The target is a ribonuclease domain-containing protein from the Terrabacteria group, and the binder is a nanobody, with both chains numbered sequentially from their first residue.

Target sequence: MPIDEERALLDSLKHVDDGTIPNGNLSRRWAIPFRNRYGDLPSGSYREYRVAPPLGITNAGPRRIVKNIDTGEVYYTWTHYEDAGEPAFVRIR

Starting binder sequence: QVQLVESGGGLVQPGRSLRLSCAASGYDSGIFFFAWYRQAPGKQRELVASIFGTSFHVYADSVKGRFTISRDNGKNTVYLQMNSLKPEDTAVYYCNVIPHRYWGQGTQVTVSS

The predicted pose of the binder on its target:
């Protein structure tokens, strides 16, 4: 993962942990319910948070943090890895 | 064409340490997800530890405080330092860089009481 992508993930996680809302476009659809419709994650109640795209990318992209609010487990997704045998989510905490 | 080679397993007494290595080759892009799984006879394969990027580590509860996952930044190599080994750690250990897609042959760890 590029260094700027990991920093963007860390920046969003800080807001998630602090209970604060980032400025700008990331605040849109921040902390919204994630339904887990396909069962890709264990059963539970989830919130979805946006992650900034890498520098030089103008498309907001599909990068998301998904947190289980019951357990505190945190997952990360990038839609480019939903293809062909890659997991939709990776647990990061 | 991707190859994963696990090494470092062996027969050890309880309380001793082992260090597993996994070398990944044939990969065109940088790898930012490495995981160690283990499978004991008659049991399902379970996640032991994973590293995502440089900052995010996950450990199974049964190994927290005893095992440490790490990676070599200059190589596609991941390590599992296993301290204070117990008989219940006996298993074949597999590394994985993309879950469900690429598996090595594994390395046997046997902890004899």
């Amino acid at each position: 993962m590029p260094i700027d992508e990991e920093r963007a993930l860390l920046d969003s996680l800080k807001h998630v942990d602090d209970g604060t809302i980032p400025n700008g476009n990331l605040s849109r659809r921040w902390a919204i319910p994630f339904r887990n419709r396909y069962g890709d994650l264990p059963s539970g109640s989830y919130r979805e948070y946006r992650v900034a795209p890498p520098l030089g990318i103008t498309n907001a992209g599909p990068r998301r943090i998904v947190k289980n609010i019951d357990t505190g487990e945190v997952y990360y997704t990038w839609t480019h890895y939903e293809d062909a045998g890659e997991p939709a989510f990776v647990r990061i905490r | 064409q991707v190859q994963l080679v696990e090494s470092g397993g062996g027969l050890v007494q309880p309380g001793r340490s082992l260090r597993l290595s996994c070398a990944a080759s044939g990969y065109d892009s940088g790898i930012f997800f490495f995981a160690w799984y283990r499978q004991a006879p008659g049991k399902q394969r379970e996640l032991v530890a994973s590293i995502f990027g440089t900052s995010f580590h996950v450990y199974a509860d049964s190994v927290k405080g005893r095992f440490t996952i790490s990676r070599d930044n200059g190589k596609n190599t991941v390590y599992l330092q296993m301290n204070s080994l117990k008989p219940e750690d006996t298993a074949v250990y597999y590394c994985n860089v993309i879950p469900h897609r690429y598996w090595g042959q594994g390395t046997q760890v046997t902890v004899s009481s």

Every structure here is computed, and so is every outcome: a structure prediction model judges the interface of each design and the judgments are compared, with nothing measured in the laboratory.

The first candidate carries S50L. S50 is a binder residue in CDR2, a small polar side chain that only grazes the target's R91. The mutation replaces it with a larger, wholly hydrophobic one. The candidate ranks far lower than the starting design, which therefore remains the parent. With L50 in place, the model no longer settles on a dependable arrangement of the two proteins, so there are no new contacts to interpret. One possible reason is size: leucine may need more room than this spot offers. That remains an inference, since the contacts themselves cannot show it.

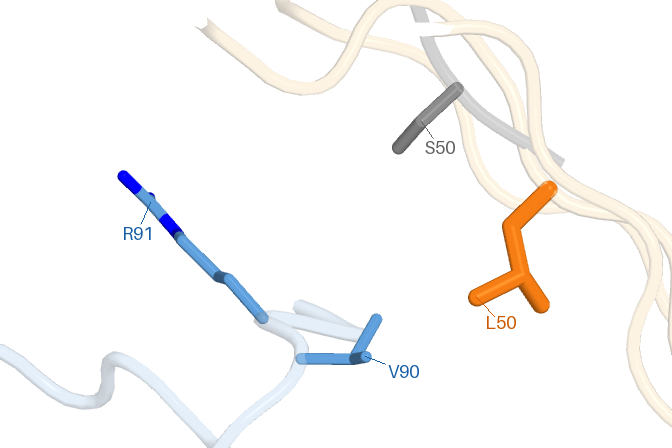
S50L in close-up, with the old side chain in gray, the new one in orange and the target's V90 and R91 in blue. In every panel, a dashed line is a polar contact in that particular model; the text counts only contacts that most of the models share.

The next candidate tests F32K in CDR1. In the parent, F32 lies against the target's M1 and P2, a purely hydrophobic contact near the start of the target chain. Lysine keeps a long side chain but puts a positive charge at its end. This candidate ranks higher and becomes the new parent. K32 still touches M1, now also rests against E5 and W78, and forms a salt bridge with E5. Elsewhere, the binder's V58 now reaches R93 and its I98 reaches P87. The likeliest reason is charge: the target's E5 is acidic, and lysine can pair with it where phenylalanine cannot.

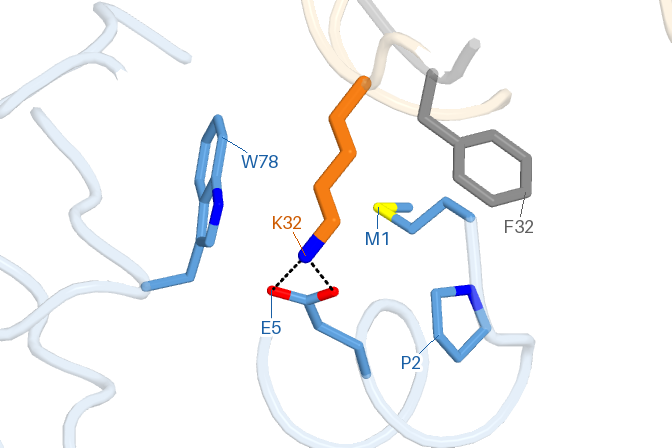
F32K in close-up, with the target's M1, P2, E5 and W78.

V58N moves attention to the far end of CDR2. V58 is a compact hydrophobic residue that sits against R91, I92 and R93 on one of the target's strands. Asparagine is similar in size but polar. The candidate ranks lower, and V58 stays in the parent. N58 does make a hydrogen bond to the backbone of I92, but its only remaining packing is against R93. Away from the mutation, K32 loses its packing on E5 and the binder's R101 loses its salt bridge with the target's D83. The new hydrogen bond probably does not repay the lost hydrophobic contact, although the more distant losses may contribute too.

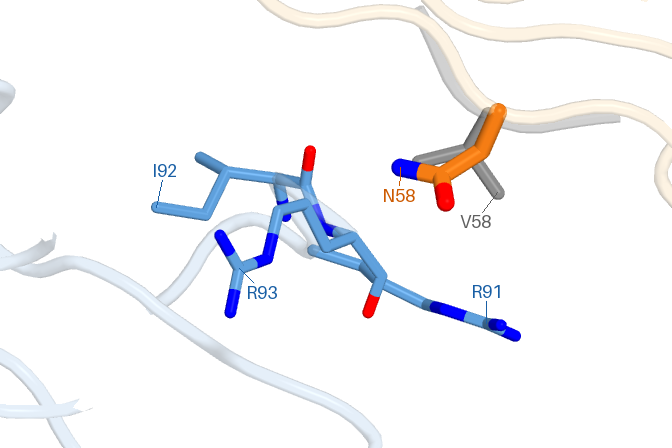
V58N in close-up, with the target's R91, I92 and R93.

Two mutations arrive together in the following candidate, Y27F + V58I. The side chain of Y27, in CDR1, makes a hydrogen bond to the backbone of the target's G85; phenylalanine is the same ring without the hydroxyl. V58 touches R91, I92 and R93, and isoleucine is a slightly larger hydrophobic residue. The pair ranks level with the parent and is not carried forward. F27 has no lasting contact with the target, while I58 touches the same three residues as valine did. R101 also gives up a hydrogen bond to the backbone of D83. Similar hydrophobic character at position 58 may explain why so little changes, but the pair cannot show what each mutation does alone.

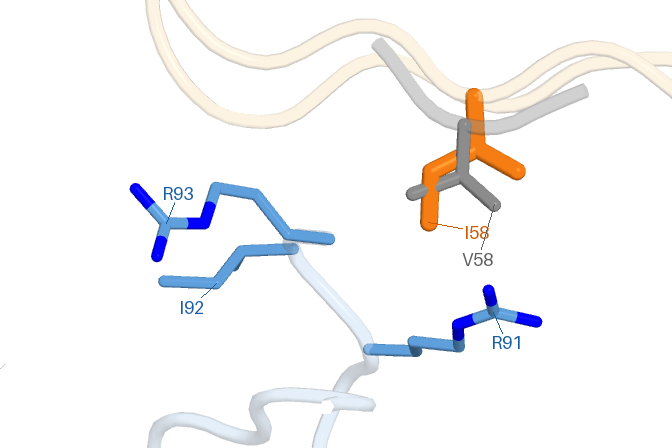
V58I in close-up, with the target's R91, I92 and R93.

F33I + T54H is another double change. F33, in CDR1, packs against the target's V90. T54, in CDR2, makes two kinds of hydrogen bond to E6, one from its backbone and one from its side chain. The first mutation trades an aromatic ring for a branched aliphatic chain; the second brings in a bulkier, ring-shaped polar group. The candidate ranks lower and is set aside. I33 still packs on V90, and H54 keeps the backbone hydrogen bond to E6 but not the side-chain one. Around them, K32 leaves M1, F52 leaves W78 and V90, and the binder's P99 gains contact with E86. Loss of hydrophobic packing around F52 is a plausible cause, but neither mutation can be blamed separately.

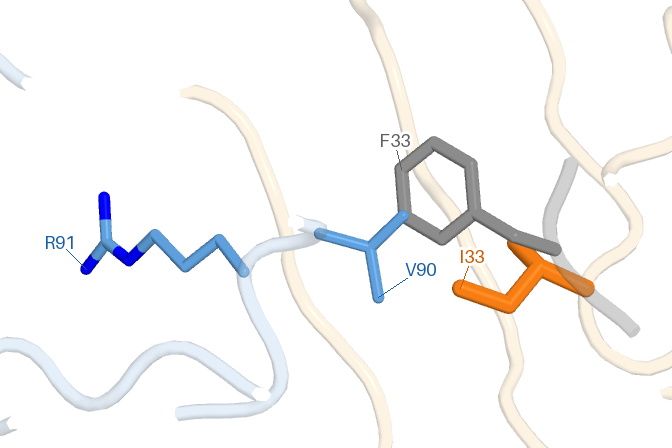
F33I in close-up, with the target's V90 and R91.

With G53F, a residue that has no side chain beyond a hydrogen gains a large aromatic one. G53 is in CDR2 and makes only faint contact with the target's M1 and E6. The result is a ranking on a par with the parent, which is kept. F53 finds plenty to touch, resting on E5, E6 and L9. In exchange, K32 loses its packing on M1 and E5, and F52 loses M1. The new contacts are probably offset by those given up nearby: a bulky residue can add surface of its own while displacing its neighbors.

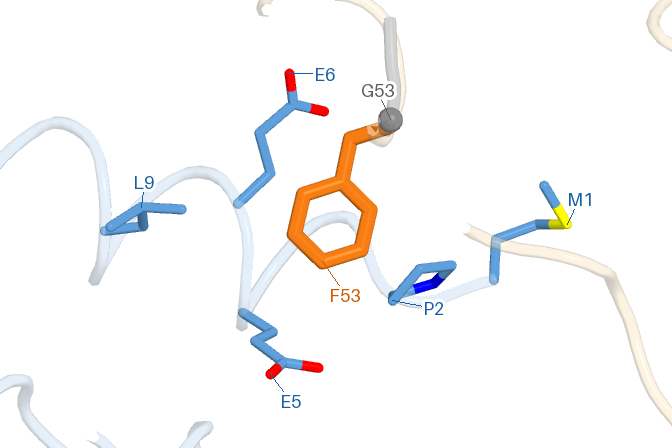
G53F in close-up, with the target's M1, P2, E5, E6 and L9.

The next candidate combines F33Y + F52L. F33 packs on the target's V90, and tyrosine adds a hydroxyl to the same kind of ring. F52, in CDR2, is in the middle of a hydrophobic patch, touching M1, L9, Y76, W78, V90 and I92; leucine is smaller and not aromatic, but still hydrophobic. This candidate ranks higher and becomes the parent. Y33 continues to pack on V90, and L52 keeps every one of its predecessor's neighbors except L9. The contacts do not explain the gain, since none is added and one is lost. Leucine may simply fit the patch more comfortably, but the two mutations were made together and the credit cannot be divided.

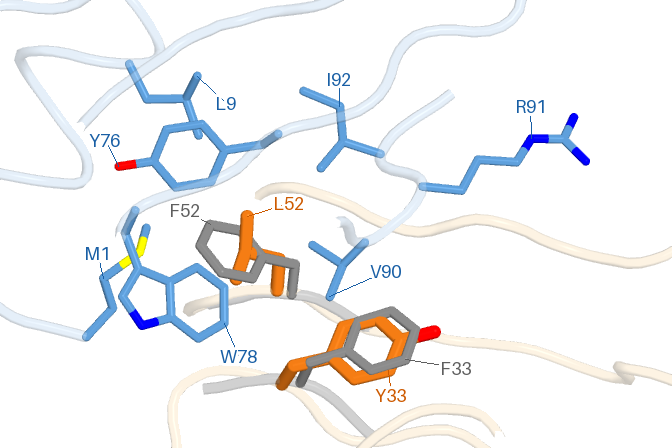
F33Y + F52L in close-up, with the target's M1, L9, Y76, W78, V90, R91 and I92.

F56M + R101W alters two distant parts of the binding surface. F56, in CDR2, lies among the target's L9, L10, L13 and I92, where methionine offers a flexible, non-aromatic substitute. R101, in CDR3, holds D83 through a salt bridge and a hydrogen bond to its backbone, and tryptophan has no charge with which to do the same. The candidate ranks lower, leaving the parent unchanged. M56 touches E6, L9, L10 and I92 but no longer L13, while W101 only brushes G85. Further losses include L52 against W78, the backbone hydrogen bond from S55 to E6, and I98 against E86. The loss of charge pairing with D83 may matter, as may the poorer filling around position 56; this pair does not separate them.

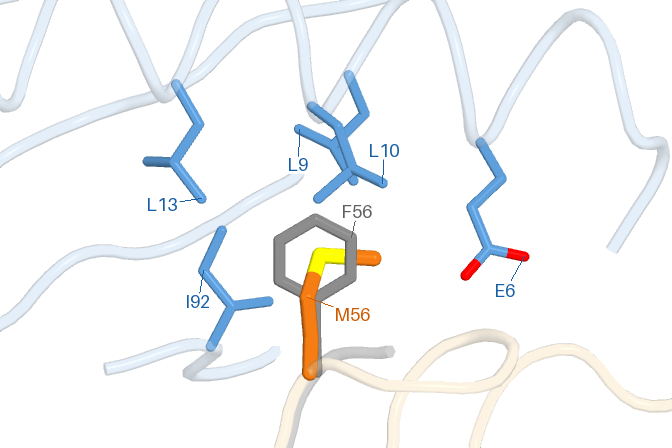
F56M in close-up, with the target's E6, L9, L10, L13 and I92.

Position 56 changes again in T54E + F56I. T54 bonds to the target's E6 through both backbone and side chain, and glutamate would bring a second negative charge close to that acid. F56 packs on L9, L10, L13 and I92, and isoleucine would be a smaller hydrophobic replacement. The candidate ranks about even with the parent, which stays. E54 retains only its backbone hydrogen bond to E6. I56 keeps L9, L10 and I92 but loses L13, and elsewhere L52 no longer packs on W78, nor I98 on E86. Isoleucine is still sizable and hydrophobic, which probably helps preserve the contact with the leucines, although a pair of mutations can hide opposing effects.

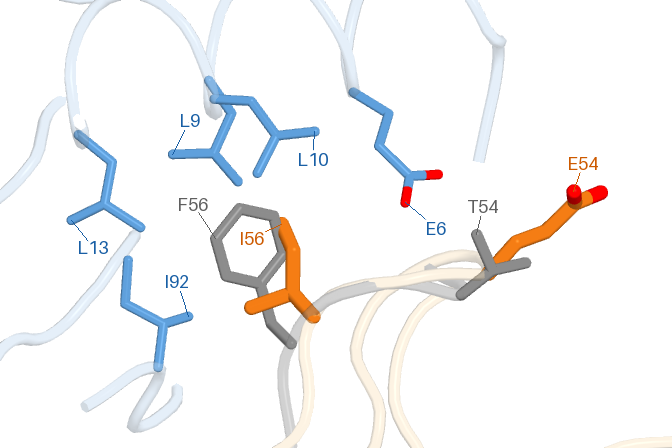
T54E + F56I in close-up, with the target's E6, L9, L10, L13 and I92.

In Y33W + S55Y, both replacements are large and aromatic. Y33 packs on V90 of the target. S55, beside T54 in CDR2, makes one hydrogen bond to E6 from its backbone and another from its side chain. The two mutations together leave the ranking essentially where it was, and they are not adopted. W33 still packs on V90. Y55 keeps the backbone hydrogen bond, loses the side-chain one, and lies against E6 and L10 instead; L52 loses its contact with W78. The added aromatic packing of Y55 may compensate for its missing hydrogen bond, while tryptophan preserves the aromatic character of position 33.

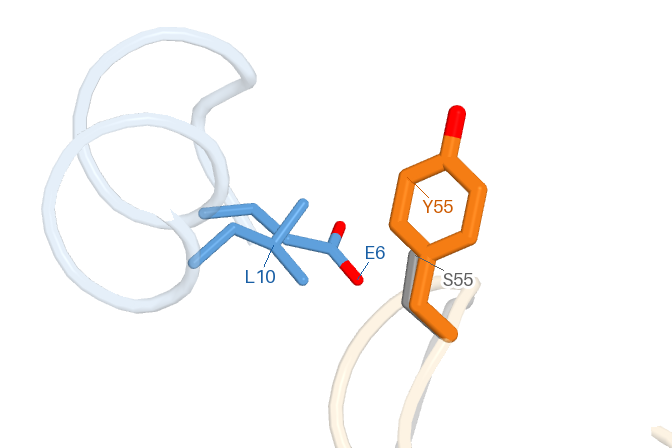
S55Y in close-up, with the target's E6 and L10.

I98N turns to CDR3. I98 is hydrophobic and rests against E86 and P87 in one of the target's loops. Asparagine is polar, so it exchanges greasy surface for the ability to hydrogen-bond. The candidate shows no clear change in rank, and the parent keeps I98. N98 makes hydrogen bonds to D83 and to the backbone of E86, and still packs on P87. The neighboring P99, however, loses its own contact with P87. The new polar contacts are probably balanced by the hydrophobic ones that disappear.

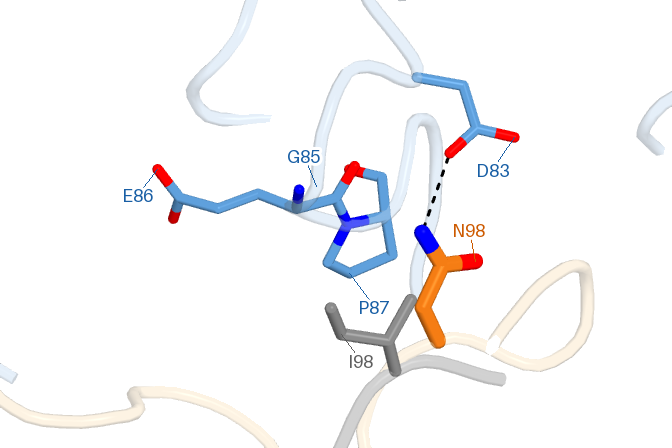
I98N in close-up, with the target's D83, G85, E86 and P87.

F56A is a direct test of how much the side chain at position 56 contributes. The parent's phenylalanine reaches L9, L10 and L13 on the target's helices and I92 on a strand. Alanine leaves only a single methyl group. The candidate ranks far lower, and F56 remains. A56 touches I92 and nothing else, so all three leucines are left without this partner. I98 also loses E86, and P99 loses P87. The most probable reason is size: alanine is hydrophobic, but too small to fill the space between the leucines and I92.

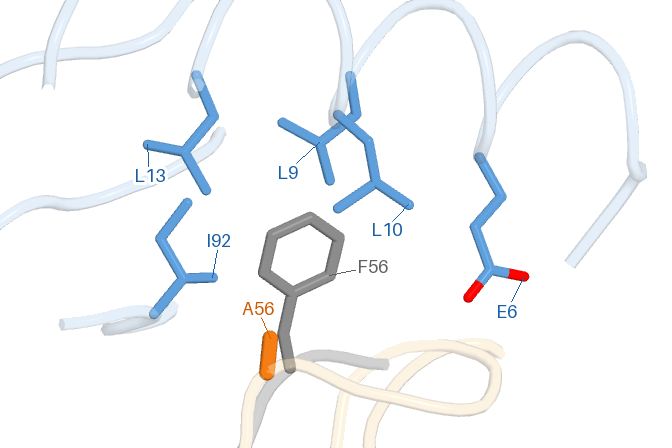
F56A in close-up, with the target's E6, L9, L10, L13 and I92.

T54V + H57Y pairs two neighboring parts of CDR2. T54 makes backbone and side-chain hydrogen bonds to the target's E6; valine resembles threonine in shape but has no hydroxyl. H57 scarcely meets I92, and tyrosine gives it a larger aromatic ring. The ranking is practically unchanged, and the mutations are not kept. V54 holds on to the backbone hydrogen bond while the side-chain one vanishes, and Y57 makes no more of I92 than histidine did. The side-chain hydrogen bond of T54 may therefore contribute little by this computation, unless Y57 makes up for its loss in a way the contacts do not reveal.

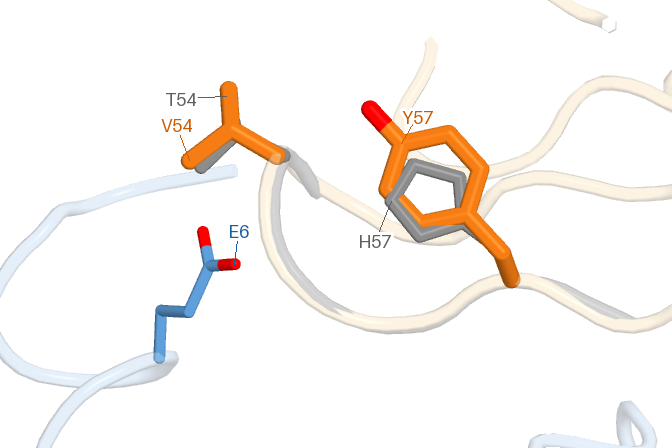
T54V + H57Y in close-up, with the target's E6.

H100R places a longer, positively charged residue in CDR3. H100 has no lasting contact with the target in the parent. The candidate ranks alongside the parent without displacing it. R100 comes just within reach of D40, an acidic residue outside the main contact area, while I98 loses its packing on E86. Opposite charges favor each other, but this touch is probably too slight to count for much.

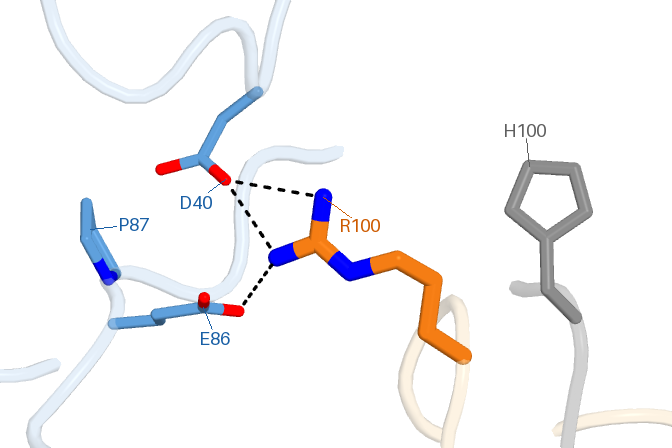
H100R in close-up, with the target's D40, E86 and P87.

Y27F is now made alone. In the current parent, Y27 has only a weak contact with the target's G85, and the mutation removes just its hydroxyl. The candidate is nearly indistinguishable from the parent in rank, and Y27 stays. F27 has no lasting contact with the target. With so little contact to lose, the hydroxyl probably contributes little to the predicted interface.

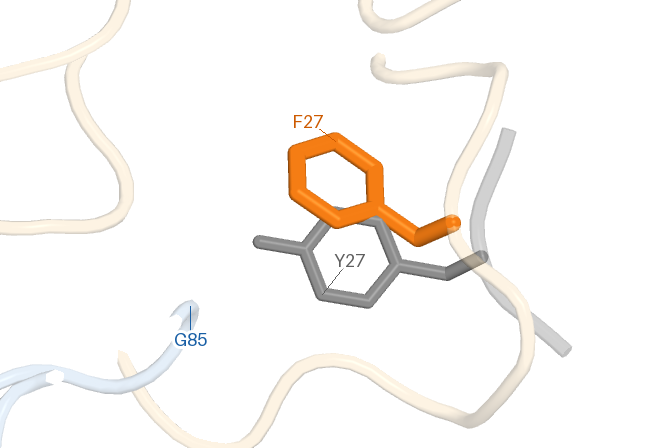
Y27F in close-up, with the target's G85.

I98A trims the CDR3 residue that packs on the target's E86 and P87. Alanine remains hydrophobic but is much shorter. The candidate holds the same rank, more or less, and is not carried forward. A98 loses E86 and retains only a faint contact with P87. The extra bulk of isoleucine therefore seems to add little here, perhaps because this contact lies in a loop apart from the larger hydrophobic patch.

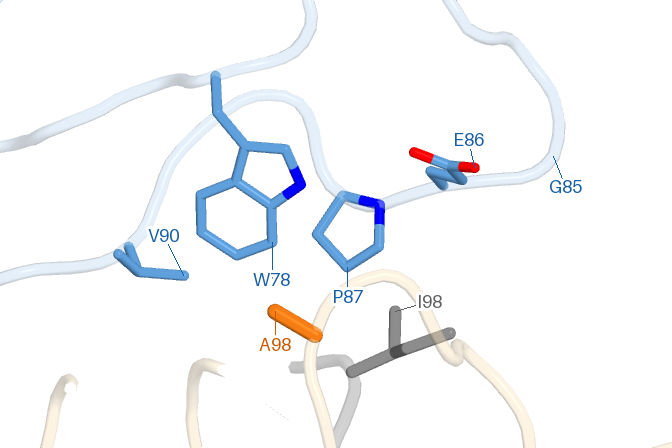
I98A in close-up, with the target's W78, G85, E86, P87 and V90.

K32R exchanges one positively charged residue for another. K32 packs on the target's M1, E5 and W78 and forms a salt bridge with E5; arginine has a broader charged group. The two designs rank about equally, so lysine remains. R32 keeps M1, W78 and the salt bridge but not the packing on E5. Farther away, L52 loses W78 and R101 loses its salt bridge with D83. The preserved positive charge facing E5 is the simplest explanation for the steady result.

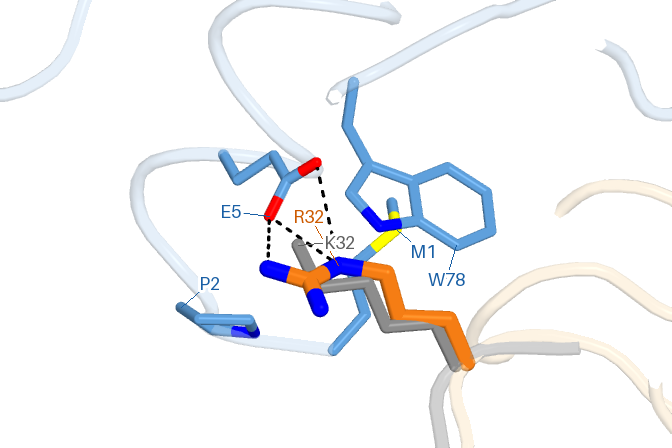
K32R in close-up, with the target's M1, P2, E5 and W78.

V58N + I98Q brings polar amides to two hydrophobic positions. V58 packs on R91, I92 and R93, while I98 packs on E86 and P87. The candidate ranks lower, and the parent stands. N58 only skims R91 and R93 and has lost I92 altogether. Q98 turns to W78 and V90 instead of its former partners. S55 gains packing on L10, and R101 exchanges its salt bridge with D83 for one with E86. The lost hydrophobic contact at position 58 is a reasonable suspect, as it was when V58N was made alone in an earlier parent, but the role of Q98 is not isolated.

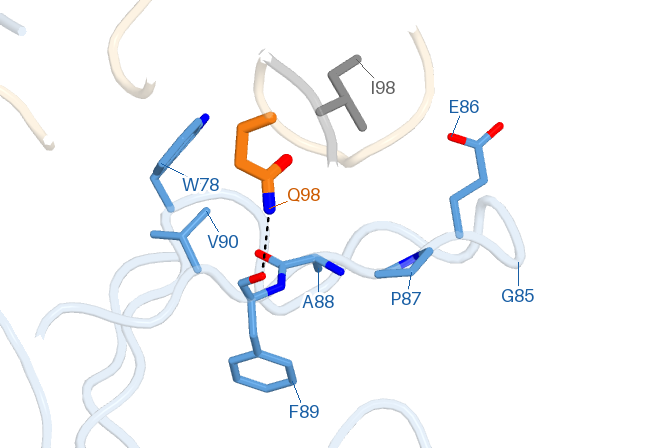
I98Q in close-up, with the target's W78, G85, E86, P87, A88, F89 and V90.

I31V shortens a hydrophobic CDR1 side chain by one carbon. I31 has no lasting contact with the target. The candidate ranks about the same, and I31 is retained. V31 makes no lasting contact either, so a small change in a residue away from the target probably has little to act on.

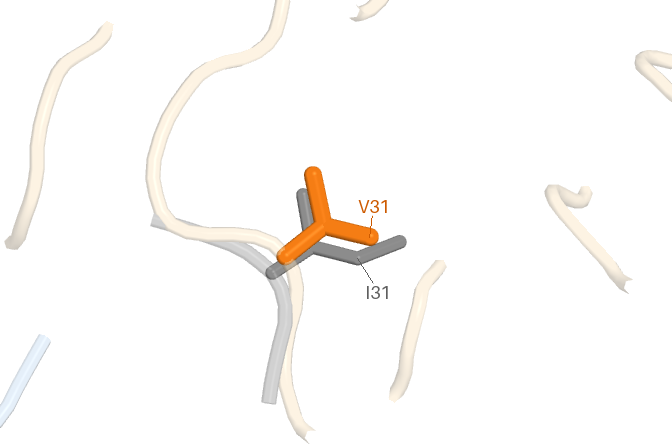
I31V in close-up, with no target residue near enough to be drawn.

The best design overall is the one that carries F32K + F33Y + F52L. It ranks far higher than the starting design, and its predicted interface is held with moderate confidence.

Final binder sequence: QVQLVESGGGLVQPGRSLRLSCAASGYDSGIKYFAWYRQAPGKQRELVASILGTSFHVYADSVKGRFTISRDNGKNTVYLQMNSLKPEDTAVYYCNVIPHRYWGQGTQVTVSS

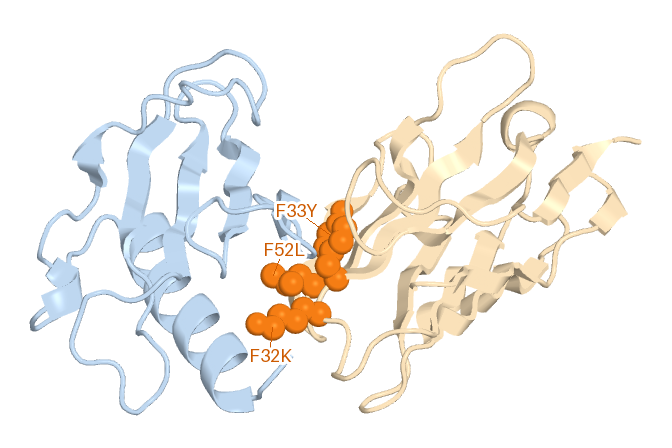
The whole final complex, with the target in pale blue, the binder in pale orange and the side chains that differ from the start as orange spheres.

What the predictions favor for this target is a hydrophobic core in CDR2, flanked by a well-placed positive charge. Position 56 needs a sizable hydrophobic side chain to meet L9, L10, L13 and I92. Alanine is far too small; isoleucine appears tolerable and methionine doubtful, though each was tried only alongside another mutation. Position 58 favors a branched hydrophobic residue against I92, with valine or probably isoleucine suitable and asparagine best avoided. At position 52, leucine serves well across M1, Y76, W78, V90 and I92, though its advantage over phenylalanine is not separated from the change at position 33.

Position 32 favors a positive charge facing the acidic E5, and lysine and arginine do about equally well. Position 33 accepts tyrosine or tryptophan against V90; isoleucine appeared only in a lower-ranking pair, so its own effect is uncertain. At positions 54 and 55, the backbone hydrogen bonds to E6 persist through most changes, and the side-chain ones appear replaceable. R101 suits the acidic D83, but its importance is unsettled: tryptophan there was tried only with F56M, and the salt bridge is also absent in the K32R candidate, which held its rank.

Position 98 is forgiving, since asparagine and alanine both hold rank, and Y27, H100 and I31 offer little leverage in the changes tried. Bulk deserves caution: S50 should stay small, as leucine there costs the model its confidence in the complex, while phenylalanine at position 53 gains contacts without gaining rank. The broader lesson is that counting new contacts is not enough. The predictions favor side chains that match the target's character, hydrophobic against the leucines and I92 and positive beside E5, without disturbing the neighbors that already fit.